The starting design is a nanobody directed at a putative redox protein, a regulator of disulfide bond formation, from Lachnospiraceae bacterium JC7. Every structure and binding effect described here is inferred by computation, not observed in an experiment.

Target sequence: MESVKDIDVRGLSCPEPVMITTMALKKYKGQALRVIASEAHVSTNVQKLLKKNNIAFELSNESNDYVISFTA

Starting nanobody: QVQLVESGGGLVQAGDSLRLSCAASGLTYSIDIAGWFRQAPGREREFVASIEENGKTDYGTDSVKGRFAISRDNAKNTMYLQMNSLKPEDTAVYYCAALTETVENKLRIYWGQGTQVTVSS

Modelled complex:
Amino acid sequence: MESVKDIDVRGLSCPEPVMITTMALKKYKGQALRVIASEAHVSTNVQKLLKKNNIAFELSNESNDYVISFTA
Amino acid sequence: QVQLVESGGGLVQAGDSLRLSCAASGLTYSIDIAGWFRQAPGREREFVASIEENGKTDYGTDSVKGRFAISRDNAKNTMYLQMNSLKPEDTAVYYCAALTETVENKLRIYWGQGTQVTVSS
């Protein structure tokens, strides 16, 4: 199985999580990524970015964190 | 410790040019992609331009395409944003950012402190 790259945005202030994810989408096209967020609004904004870019994702909850998994 | 330091901002008039610099120091990993974002008062921070380690560039909007050019000097770990034909709408705090990959498949994220660009009409 291909390894997954983690983008840990816990503790970052908006809009940093969305902006960092934007750069990751450009650099790591075709690779499996996970965004790890501690706040619901951060998770929602990352999901909106992925939807705008027509990228399918899965949302899961791990120890009160939101984990958004996708292929860039 | 890792530092991104922006410089080159200032007050200019419409039609002028500015060159922003983002110097990176203290990195233990090579930069995979670096870029510029900007935030005007009352607006969301937006993507301006990016450059990958292989020199591939991208730009955020048609309004910056052809006016702004991103480049990098690998020997100095510095990237530049050349901003030409500046408009009042370009007034914002400009932030540089970079991503590096660690050996543990974890992406490291770096932000600069921002530099103010003000374009008067």
């Amino acid at each position: 199985m291909e390894s997954v790259k983690d983008i840990d945005v816990r503790g970052l202030s908006c809009p940093e999580p969305v902006m960092i994810t934007t750069m990751a989408l450009k650099k790591y096209k075709g690779q499996a990524l996970r965004v790890i967020a501690s706040e619901a609004h951060v998770s929602t904004n990352v999901q909106k970015l992925l939807k705008k870019n027509n990228i399918a994702f899965e949302l899961s909850n791990e120890s009160n964190d939101y984990v958004i998994s996708f292929t860039a | 410790q890792v530092q991104l330091v922006e410089s080159g901002g200032g007050l200019v008039q419409a039609g002028d040019s500015l060159r922003l610099s983002c110097a990176a120091s203290g990195l233990t990993y090579s930069i995979d992609i670096a870029g510029w974002f900007r935030q005007a008062p009352g607006r969301e921070r937006e993507f301006v331009a990016s450059i990958e380690e292989n020199g591939k560039t991208d730009y955020g909007t048609d309004s910056v395409k052809g006016r702004f050019a991103i480049s990098r000097d690998n020997a100095k770990n510095t990237m530049y944003l050349q901003m030409n034909s500046l408009k009042p709408e370009d007034t914002a705090v400009y932030y540089c950012a970079a991503l590096t990959e660690t050996v543990e498949n974890k992406l490291r994220i770096y932000w600069g402190q921002g530099t103010q660009v003000t374009v008067s009409s």

Numbering runs sequentially along each chain, without an antibody scheme, and residues are the nanobody's unless marked as the target's.

The nanobody lies against a target helix. Ile33, Phe37, Arg45, Leu99, Ile109 and Trp111 cover a largely nonpolar patch around target Met19, Ile20 and Met23. In CDR2, Glu52 and Glu53 form salt bridges with target Lys27, and Asp58 with target Lys26. CDR3 reaches a neighboring strand, where Asn105 and Leu107 make backbone hydrogen bonds with target Asp6 and Glu101 pairs with target Lys5. This design is the first running best.

## Trial 1: positions 99 and 107

Leu99Val + Leu107Phe gives a predicted loss. Of target Ile20, Met23 and Ala24, which Leu99 touched, the shorter valine keeps only Met23. Phe107 adds packing with target Lys5 and Ile20 but loses the backbone bond to target Asp6. The nanobody shifts, and Asp32 parts from target Tyr28. Either mutation could be responsible.

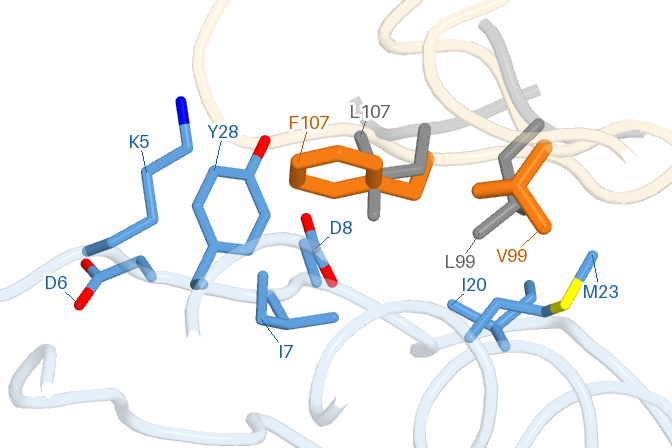
Leu99Val + Leu107Phe near target Asp6, Ile20, Met23 and Tyr28, with the old binder laid onto the new pose, old side chains gray, new ones orange and target residues blue. Throughout, dashed lines are the polar contacts of just the one model drawn; the text counts only contacts that most of the models share.

## Trial 2: position 31

Ile31Pro leaves predicted binding about the same. Neither residue makes steady contact from this CDR1 position, which probably explains the tolerance. The running best stays.

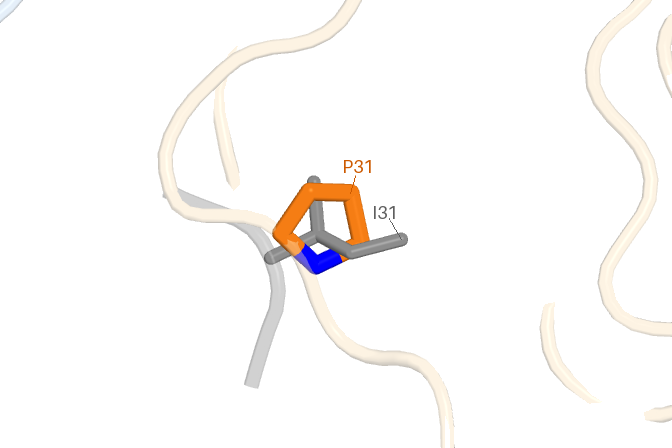
Ile31Pro, with no target residue close enough to be drawn.

## Trial 3: positions 35 and 107

Gly35Leu + Leu107Gly is strongly disfavored by the calculation. No reliable binding arrangement emerges. Gly35 only grazes target Met23, but there may be no room for leucine, while glycine at 107 gives up the side chain that rested against target Ile7 and Tyr28.

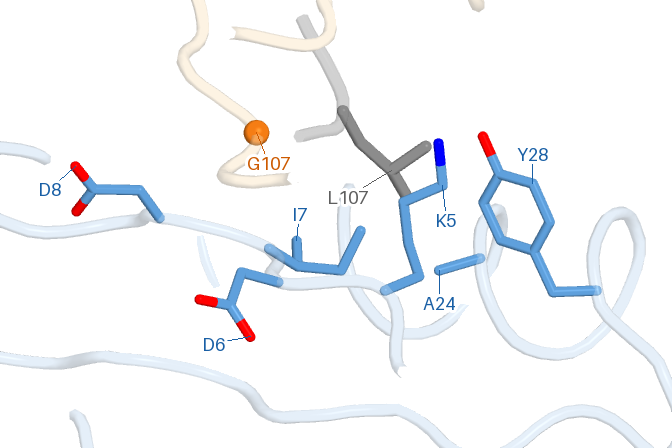
Leu107Gly beside target Lys5, Asp6, Ile7 and Tyr28.

## Trial 4: position 105

With Asn105Ala, the computed outcome is essentially unchanged. The hydrogen bond to target Ser3 disappears while the backbone bond to target Asp6 survives, suggesting that the Ser3 contact contributes little. The mutation is not kept.

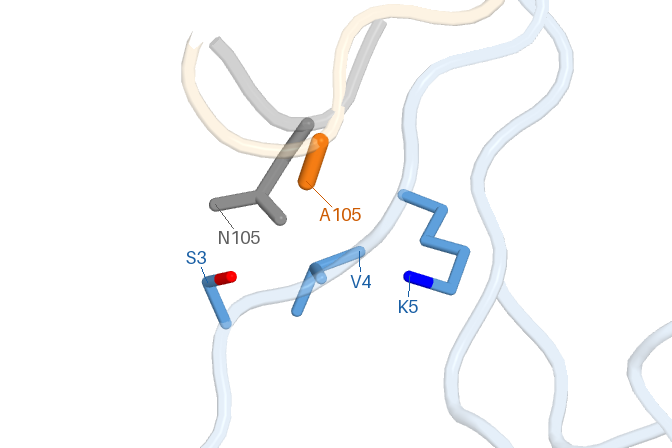
Asn105Ala beside target Ser3, Val4 and Lys5.

## Trial 5: position 99

Leu99Asn produces a large predicted loss. The complex can no longer be modelled with confidence. Leucine lay against target Ile20, Met23 and Ala24, whose side chains offer an amide no good hydrogen-bond partners. Burying a polar group there probably costs the water it must shed and returns little.

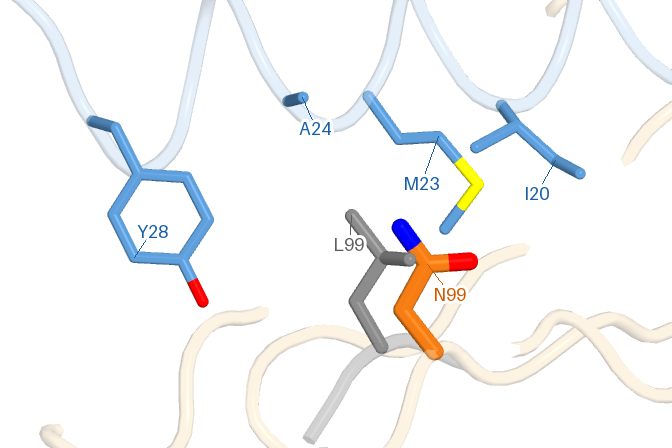
Leu99Asn facing target Ile20, Met23, Ala24 and Tyr28.

## Trial 6: positions 35, 101 and 107

Gly35Ala + Glu101Lys + Leu107Phe is computed to be highly unfavorable. The nanobody's placement becomes uncertain. Lysine at 101 would turn the attraction to target Lys5 into repulsion, but added bulk at 35 or 107 could matter as much.

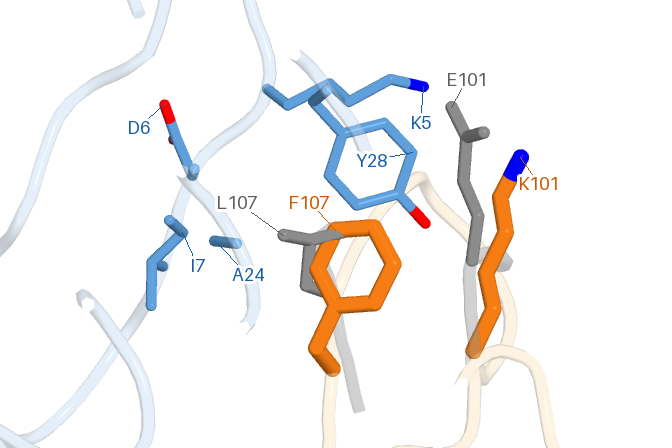
Glu101Lys + Leu107Phe near target Lys5, Asp6, Ile7 and Tyr28.

## Trial 7: positions 56 and 99

Lys56Arg + Leu99Ile brings a predicted gain. Ile99 retains target Ile20, Met23 and Ala24 and adds target Tyr28, while Leu107 now also meets target Lys5. Arg56 merely brushes target Lys26, where lysine had no steady contact. A better nonpolar fit at 99 is plausible, although neither mutation is tested alone. Both enter the running best.

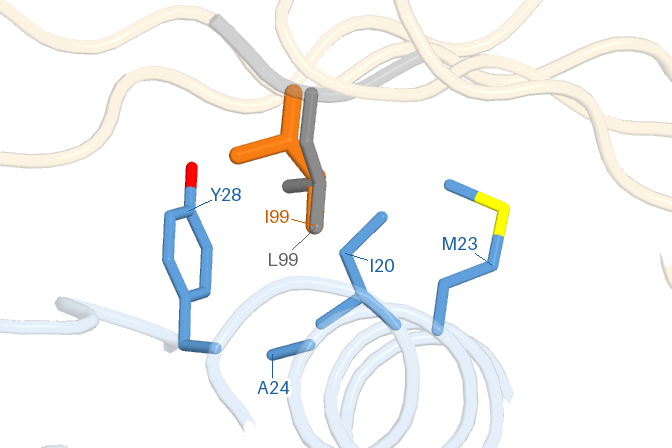
Leu99Ile facing target Ile20, Met23, Ala24 and Tyr28.

## Trial 8: positions 50, 107 and 109

The calculation heavily disfavors Ser50Asp + Leu107Ala + Ile109Arg. It finds no dependable complex. Alanine removes most of the side chain lying along the target strand, and arginine brings charge to where Ile109 touched target Leu12 and Ile20. Asp50 adds another charge near target Met23 and Lys26. Their effects cannot be separated.

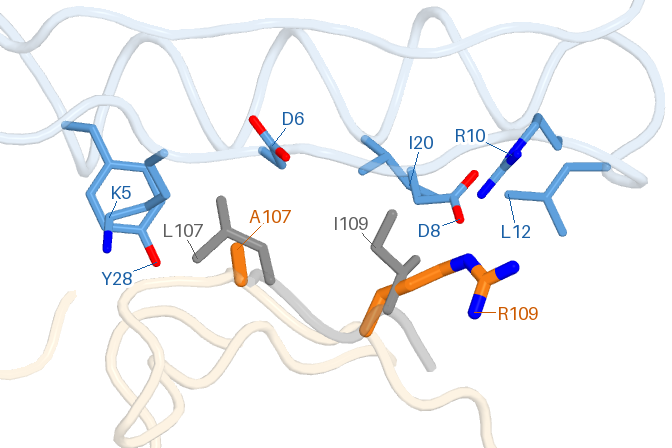
Leu107Ala + Ile109Arg near target Asp6, Leu12, Ile20 and Tyr28.

## Trial 9: position 107

Leu107Ile is computed to be unfavorable. Isoleucine keeps the backbone bond to target Asp6 and the packing with target Lys5, Ile7 and Tyr28, but no longer packs against Asp6. Elsewhere, Asp32 loses its packing with target Tyr28, and Ile109 with target Leu12. Branching closer to the backbone may unsettle the neighbors in this design.

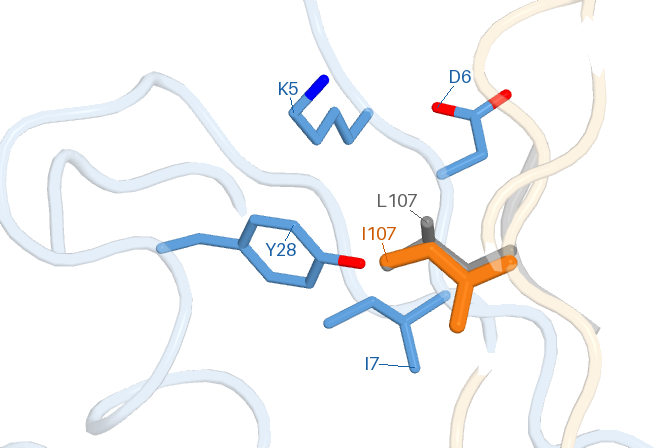
Leu107Ile beside target Lys5, Asp6, Ile7 and Tyr28.

## Trial 10: positions 34, 101 and 105

For Ala34Met + Glu101Leu + Asn105Gly, the predicted loss is large. No trustworthy model of the complex results. Methionine adds bulk near target Met23, leucine cannot form the salt bridge with target Lys5, and glycine may loosen the segment bonded to target Asp6. No single cause can be assigned.

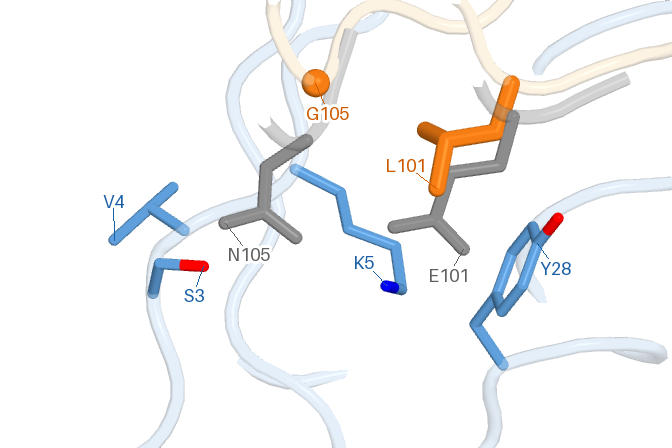
Glu101Leu + Asn105Gly near target Ser3, Val4, Lys5 and Tyr28.

## Trial 11: position 105

Asn105Ile is computed to be very unfavorable. The nanobody has no well-defined placement. Since alanine was tolerated in the starting design, losing the bond to target Ser3 is an unlikely explanation. More probably, the branched side chain crowds the site or resists the backbone shape needed to pair with target Asp6.

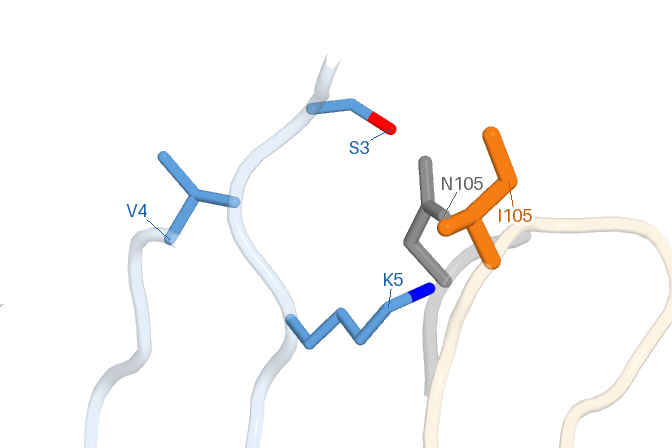
Asn105Ile beside target Ser3, Val4 and Lys5.

## Trial 12: position 109

Ile109Gly is favored by the calculation. Isoleucine touched target Leu12 and Ile20, whereas glycine scarcely reaches Ile20. Ile99 also loses target Tyr28, and Trp111 loses target Met19. In exchange, Phe37 meets target Thr22, Ala97 meets target Met23, and Lys106 forms a salt bridge with target Asp6. Removing bulk may let CDR3 settle more comfortably. Gly109 joins the running best.

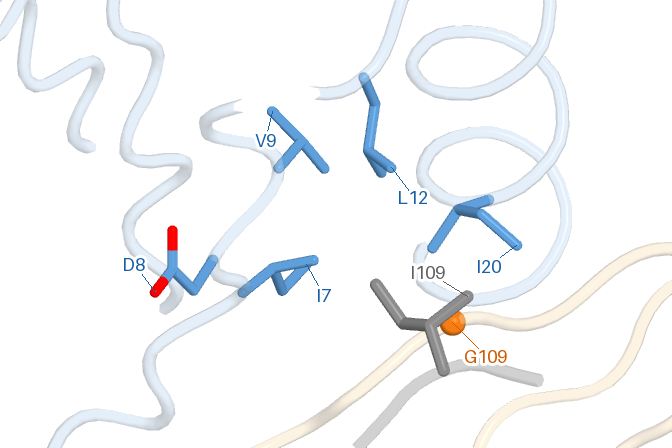
Ile109Gly near target Ile7, Leu12 and Ile20.

## Trial 13: positions 53, 101 and 109

A predicted loss follows Glu53Met + Glu101Gln + Gly109Ala. Met53 gives up the salt bridge to target Lys27 and finds no steady replacement, while Gln101 reduces the one with target Lys5 to a hydrogen bond. Ala109 packs against target Ile20, but Ala97 loses target Met23. Weaker charge pairing may contribute, though no mutation is isolated.

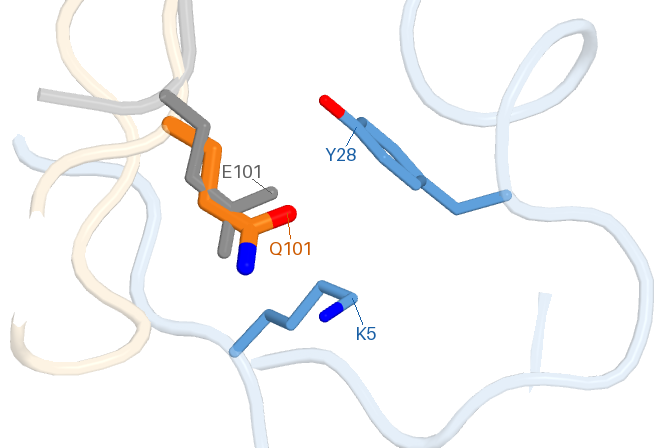
Glu101Gln beside target Lys5 and Tyr28.

## Trial 14: positions 33, 35 and 58

Ile33Phe + Gly35Arg + Asp58Asn is sharply disfavored by the calculation. No convincing binding mode remains. Two larger side chains face the helix around target Met23, and Asn58 lacks the charge that paired with target Lys26. Every variant enlarging Gly35 has fared badly, though always alongside other mutations.

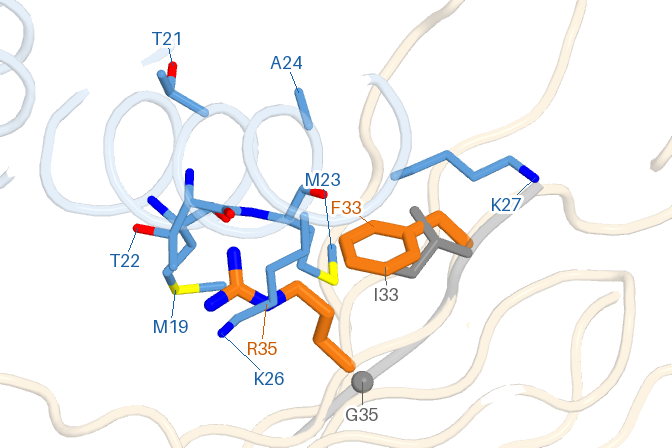
Ile33Phe + Gly35Arg laid onto the earlier design's pose, near target Met19, Met23, Lys26 and Lys27.

## Trial 15: positions 50 and 101

Ser50Glu + Glu101Met comes out as a predicted loss. Glu50 rests against target Lys26, which serine only skimmed, but forms no salt bridge. Met101 trades its predecessor's salt bridge for packing with target Lys5 and Tyr28. Asp32 gains a salt bridge to target Lys27 but loses packing with target Tyr28, and Phe37 leaves target Thr22. These mixed changes do not clearly explain the result.

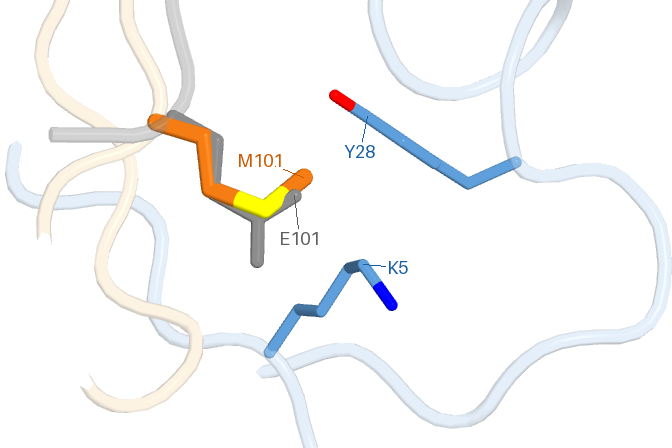
Glu101Met beside target Lys5 and Tyr28.

## Trial 16: positions 52, 101 and 107

Glu52Asp + Glu101Leu + Leu107Ile is computed to be favorable. The shorter Asp52 loses the salt bridge with target Lys27. Leu101 replaces charge pairing with packing against target Lys5, presumably along its hydrocarbon stem. Ile107 preserves leucine's contacts, Ile33 gains target Lys26, and Lys106 loses its salt bridge.

The contacts offer no clear reason for the gain. Leu107Ile alone was disfavored in an earlier design, so its effect may depend on its neighbors, or the other mutations may outweigh it. All three enter the running best.

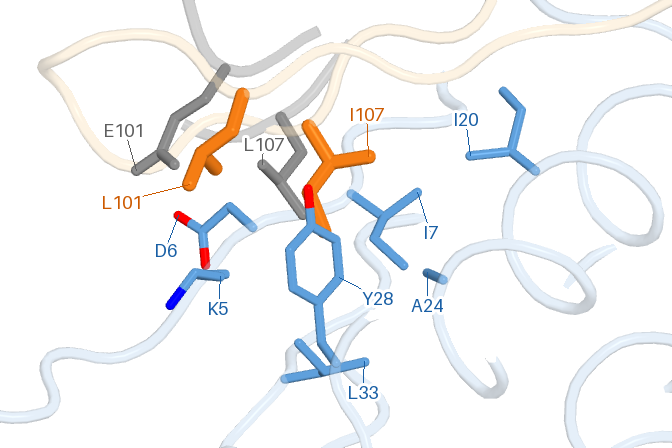
Glu101Leu + Leu107Ile near target Lys5, Asp6, Ile7 and Tyr28.

## The overall best design

Final nanobody: QVQLVESGGGLVQAGDSLRLSCAASGLTYSIDIAGWFRQAPGREREFVASIDENGRTDYGTDSVKGRFAISRDNAKNTMYLQMNSLKPEDTAVYYCAAITLTVENKIRGYWGQGTQVTVSS

The overall best carries Glu52Asp + Lys56Arg + Leu99Ile + Glu101Leu + Leu107Ile + Ile109Gly. It shows a large predicted gain over the start, and its interface is modelled with confidence.

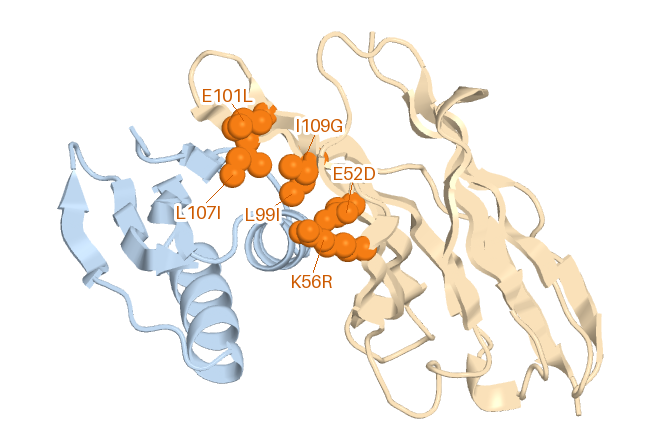
The final complex, with the target pale blue, the nanobody pale orange and side chains that differ from the start as orange spheres.

## What this target wants

The predictions favor nonpolar cover for target Met19, Ile20, Met23 and Ala24, supplied by Ile33, Phe37, Ala97, Trp111 and a leucine or isoleucine at 99. Beside this patch, they prefer glycine to isoleucine at 109.

Along the target strand, the favored designs keep backbone bonds from 105 and 107 to target Asp6. Position 107 suits a medium aliphatic side chain against target Ile7 and Tyr28, with the choice of leucine or isoleucine apparently depending on context. Position 105 accepts asparagine or alanine.

At the rim, these designs retain Glu53 and Asp58 opposite target Lys27 and Lys26, and Asp32 against target Tyr28. The salt bridges from 52 and 101 appear dispensable in the final combination.

The clearest predicted liabilities are asparagine at 99 and isoleucine at 105. With less certainty, because they were tested only in combination, the predictions also discourage enlarging Gly35, placing an acid at 50, and putting a very small or aromatic residue at 107.